A binder for this site faces a mixed chemical problem: acidic side chains, a glycine-rich loop and hydrophobic patches lie close together, so charge, shape and hydrogen bonding must be reconciled within a small area. The target is the CRISPR-associated endonuclease Cas2 from Candidatus Uhrbacteria, possibly one domain of it, and the binder is a nanobody.

Target sequence: MTKRNEVFQEILDVITEGGGLLMEWMENPHALRRRIRGTIPSEEWDRLFADKRKKRALRRLRKKKWIENKQKGNEIVFDLSNDAVIEYLKLSISQVNLNTHHNETLVIFDIPEVARNARQRFRRLLKKLGFRQAQLSVWSSLKDISPQMHSLITVLGIQKWVNVYRAILLN

Starting nanobody: QVQLVESGGGLVQAGGSLRLSCAASGIDFSRYPRAWYRQDPGKQRALVARIYRFGVTDYDDSVKGRFTISRDNAKNTVHLQMNSLKPEDTAVYYCNAYREILGVEYWGQGTQVTVSS

Residues are numbered sequentially along each chain, without an antibody numbering scheme. All structures and binding changes here come from computation, and none has been checked by measurement. Each trial modifies the incumbent, the best design so far, and is compared with it.

Trial 1 makes L102E in CDR3, and predicted affinity increases. The leucine rests against target Y88. Glutamate gives up that contact, but hydrogen bonds to target S92 and lies against Q148, keeping the main-chain hydrogen bond to the latter. A polar side chain seems to suit these polar neighbors, and the variant becomes the incumbent.

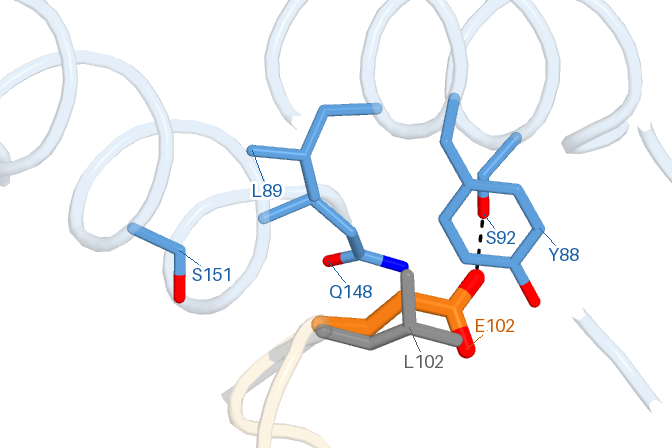
L102E near target Y88, S92 and Q148, with the old side chain in gray, the new one in orange and target residues in blue. Each close-up shows one of several predicted models, with close polar atoms joined by dashes; a bond that most other predictions lack is treated as absent in the text.

In trial 2, the CDR2 substitution Y52H is predicted to be harmless, with no real gain. Tyrosine covers the target's G18, G19 and G20, whereas histidine only grazes target E17. The nanobody shifts, losing some contacts while gaining others, such as binder P33 against target E17, which may compensate. The incumbent stays.

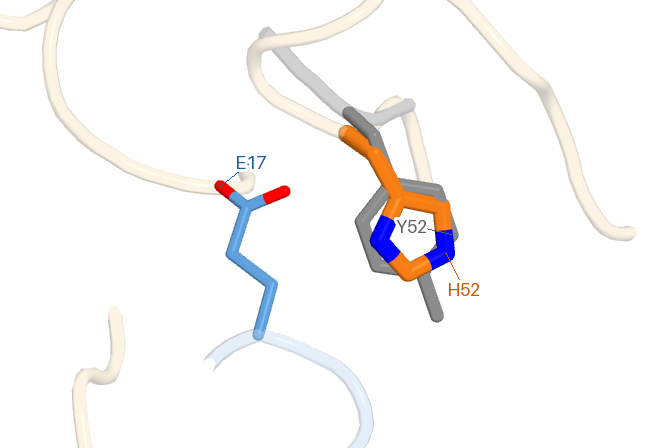
Y52H beside target E17, with the old binder overlaid on the new pose.

Trial 3 tries Y52G, which is computed to be strongly unfavorable. No reliable binding arrangement emerges. Since histidine also leaves the target's glycines without a penalty, that lost contact is an incomplete explanation; glycine may additionally make CDR2 too flexible.

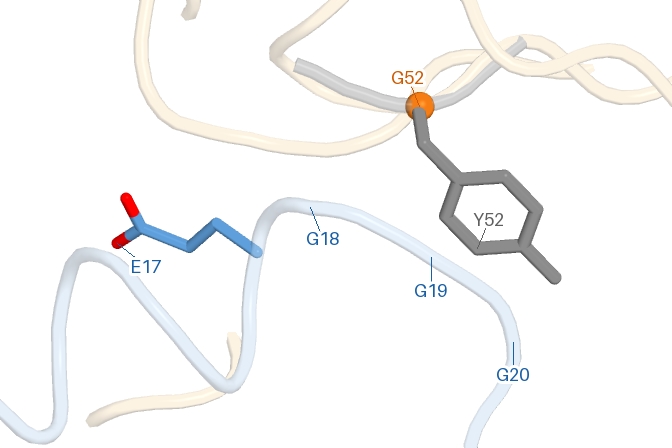
Y52G overlaid on the earlier pose, beside target E17, G18, G19 and G20.

Trial 4 combines E102V and G103A in CDR3, and predicted affinity decreases sharply. Valine touches target Y88 and S92, but the hydrogen bonds to S92 and Q148 disappear. Alanine presses against target P147, which glycine only brushes. Lost polar bonds or a crowded loop could be responsible, and the pair does not separate them.

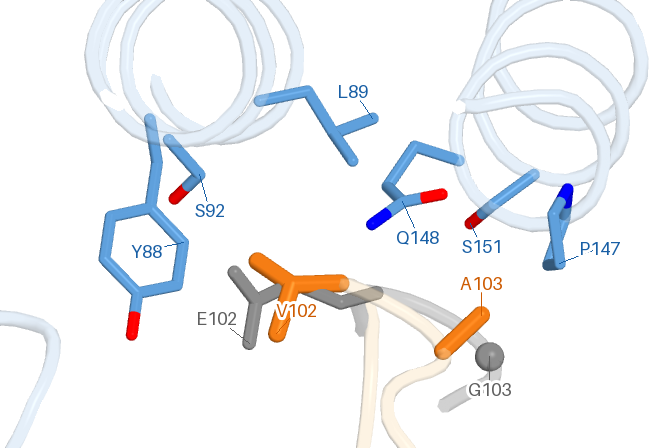
E102V and G103A near target Y88, S92, P147 and Q148.

R99W, the CDR3 substitution of trial 5, is predicted to be very damaging. Arginine forms salt bridges with target D13 and E17 and a hydrogen bond to target Y88. Tryptophan offers no positive charge to those acids, a likely reason why the complex cannot be modelled with confidence.

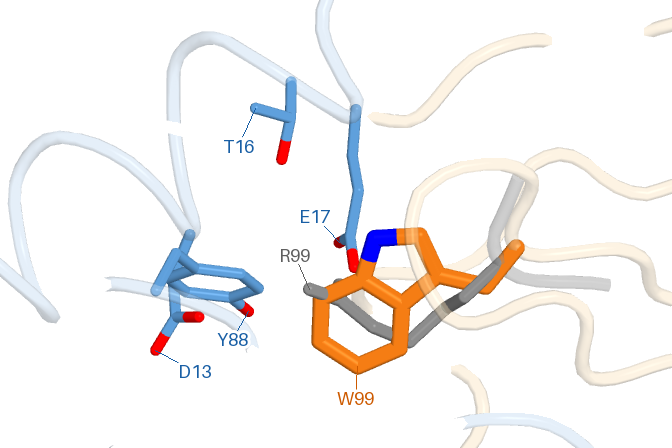
R99W near target D13, E17 and Y88.

Trial 6 introduces G103V, which is computed to be highly unfavorable. Valine makes only faint contact with target M23 and S151, so it adds little to glycine's light touch. Farther away, binder Y52 leaves target G18 and G19, and binder R31 loses its salt bridge to target E17. A branched residue here may distort CDR3 and disturb the wider interface.

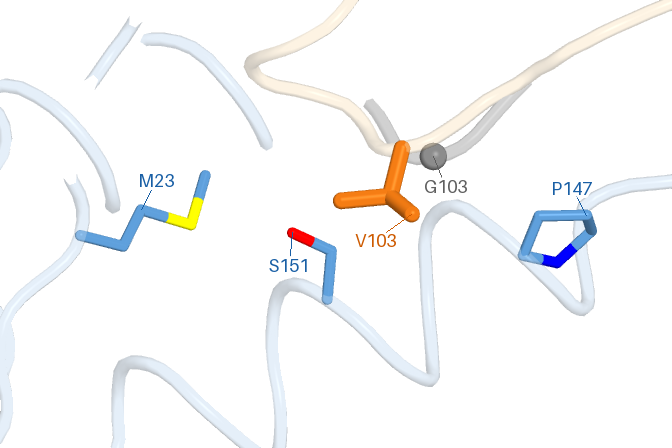
G103V near target M23, P147 and S151.

Trial 7 pairs Y52D with E100K in CDR3, and predicted affinity is essentially unchanged. Aspartate finds no stable partner. Lysine keeps the glutamate's contact with target L21 and adds hydrogen bonds involving target E17 and the backbone of G19, while the nanobody settles into a different position. Gains may offset losses, but neither substitution can be judged alone, and neither is kept.

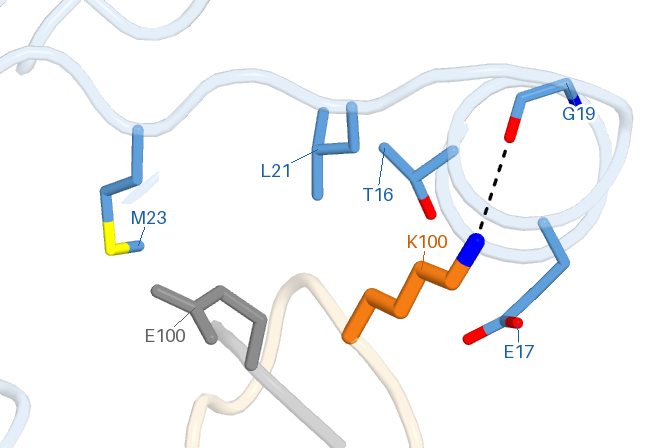
E100K near target E17, G19 and L21.

In trial 8, R31I in CDR1 is predicted to be very harmful. The arginine forms salt bridges with target D13 and E17, while isoleucine scarcely reaches E17. Binder E102 also loses its hold on target Q148. Removing a long, positive side chain from this acidic patch is the probable cause.

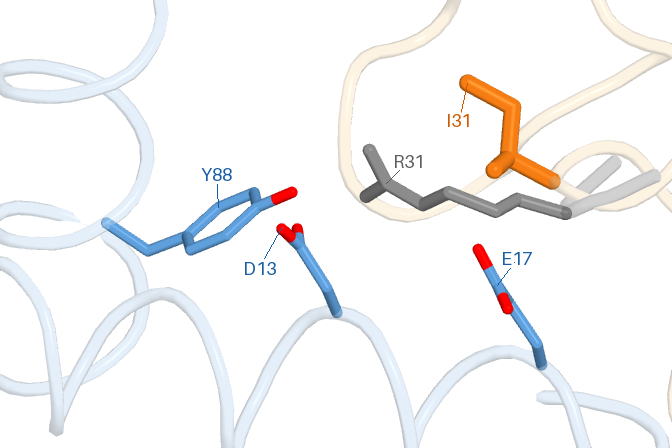
R31I near target D13, E17 and Y88.

Trial 9 tests I101L in CDR3, which is predicted to be tolerated, without improvement. Isoleucine sits among target T16, L21, I36, Y88 and L89. Leucine retains T16, L21 and Y88 and trades the others for V85, while the backbone hydrogen bond to target S151 is lost. This largely hydrophobic pocket apparently accepts either isomer. The incumbent is unchanged.

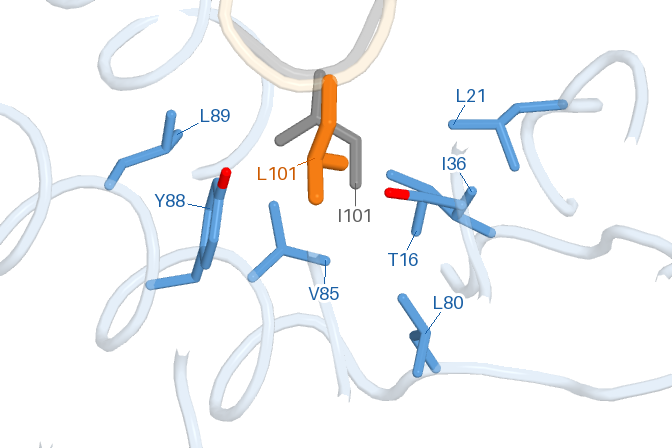
I101L among target T16, L21, I36, V85, Y88 and L89.

With G103D in trial 10, predicted affinity decreases steeply. Glycine lies lightly against target P147 and S151, and with aspartate there is no dependable model of the complex. Charged and hydrophobic replacements both fare poorly, suggesting that this position needs glycine's small size or backbone freedom.

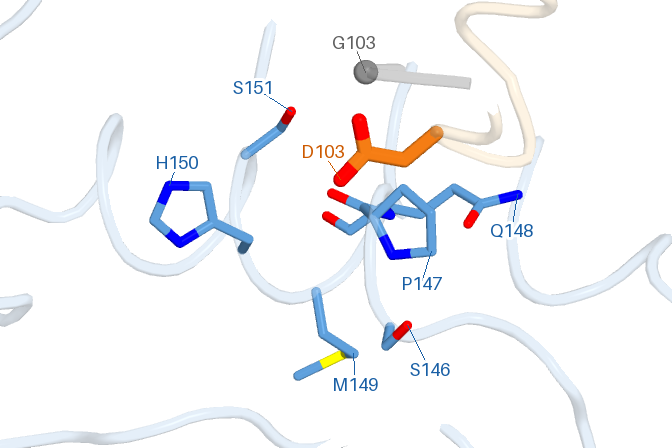
G103D overlaid on the earlier pose, near target P147, Q148 and S151.

Trial 11 makes R99I, and it is computed to be strongly unfavorable. Isoleucine cannot reproduce the arginine's bonds to target D13, E17 and Y88, and the binding arrangement becomes uncertain. Together with the tryptophan result, this argues that charge and hydrogen bonding matter here more than hydrophobic bulk.

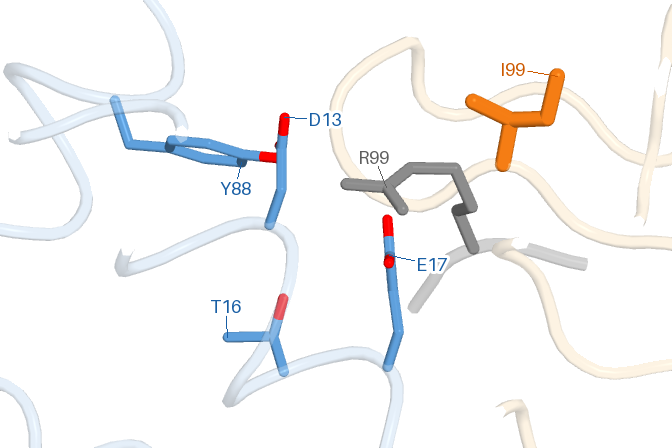
R99I overlaid on the earlier pose, near target D13, E17 and Y88.

R31F, in trial 12, is predicted to be severely damaging. Phenylalanine cannot pair with target D13 or E17 as arginine does, and no convincing complex is found. An aromatic ring seems no more able than isoleucine to replace the positive charge.

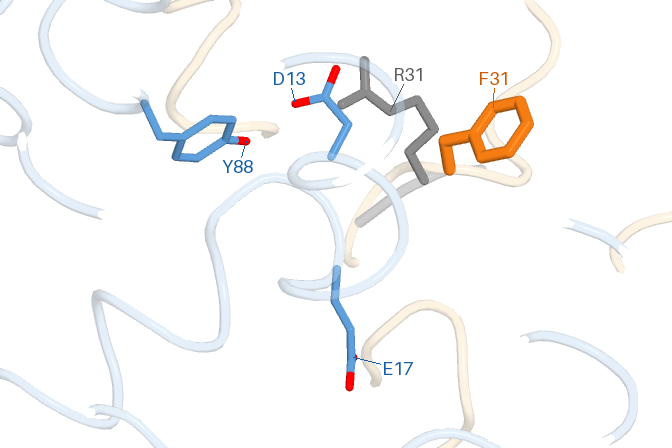
R31F near target D13, E17 and Y88.

Trial 13 places R53W in CDR2, and predicted affinity decreases greatly. Arginine lies along target E17, with both a salt bridge and a main-chain hydrogen bond. Tryptophan keeps a backbone hydrogen bond there and touches target V14, but the nanobody moves and binder Y52 leaves target G18 and G19. The lost charge or the bulky ring could be at fault.

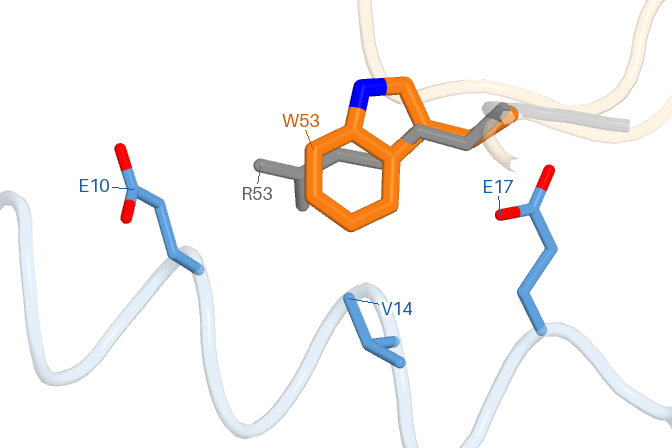
R53W near target E10, V14 and E17, with the old binder overlaid on the new pose.

Trial 14 combines R53L with I101L, and the pair is predicted to be advantageous. Binder L53 gives up the salt bridge, but lies against target D13 and E17 and preserves the main-chain bond to E17. Binder L101 contacts target T16, I36 and Y88, with backbone hydrogen bonds to E17 and S151. Binder E100 also gains a backbone hydrogen bond to target E17.

Because I101L alone is neutral, the gain probably needs R53L, either by itself or in combination. Position 53 can evidently do without its charge, which makes tryptophan's bulk the likelier problem in trial 13. Both leucines enter the incumbent.

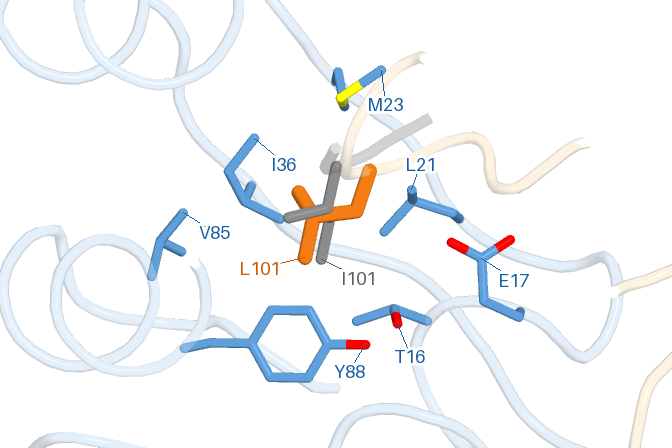
I101L among target T16, E17, L21, I36 and Y88.

In trial 15, F54H in CDR2 is predicted to be helpful. Phenylalanine contacts target G18, I40, P41 and E44. Histidine exchanges P41 for V14 and adds a hydrogen bond to the backbone of G18, while binder L101 regains target L21. A ring that both packs and hydrogen bonds plausibly suits a loop whose glycines leave the main chain exposed. The substitution is kept.

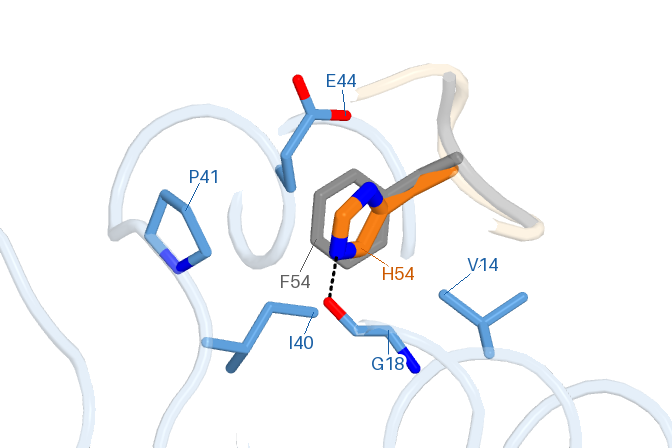
F54H among target V14, G18, I40, P41 and E44.

The best design overall carries R53L, F54H, I101L and E102 from the L102E substitution. Its predicted affinity is far higher than that of the starting nanobody, and its interface is modelled with confidence.

Final nanobody: QVQLVESGGGLVQAGGSLRLSCAASGIDFSRYPRAWYRQDPGKQRALVARIYLHGVTDYDDSVKGRFTISRDNAKNTVHLQMNSLKPEDTAVYYCNAYRELEGVEYWGQGTQVTVSS

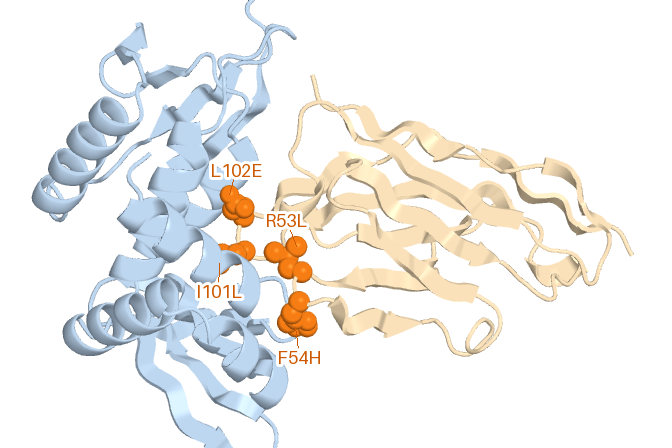
The whole final complex, with the target in pale blue, the binder in pale orange and side chains that differ from the start as orange spheres.

For this target, the predictions favor arginines at binder positions 31 and 99, facing the acidic patch. Both form salt bridges to target D13 in the final model, and binder R99 also hydrogen bonds to target Y88. They favor leucine or isoleucine at 101, in the pocket lined by target T16, L21, I36 and Y88. Position 102 does well with glutamate, which bonds to target S92, despite lying near the like charge of target E17. In CDR2, they favor leucine at 53, tested only alongside L101, and histidine at 54 against the target's glycine loop. Position 52 accepts tyrosine or histidine.

The predictions argue against hydrophobic replacements for R31 or R99, glycine at 52, tryptophan at 53, and replacing the glycine at 103.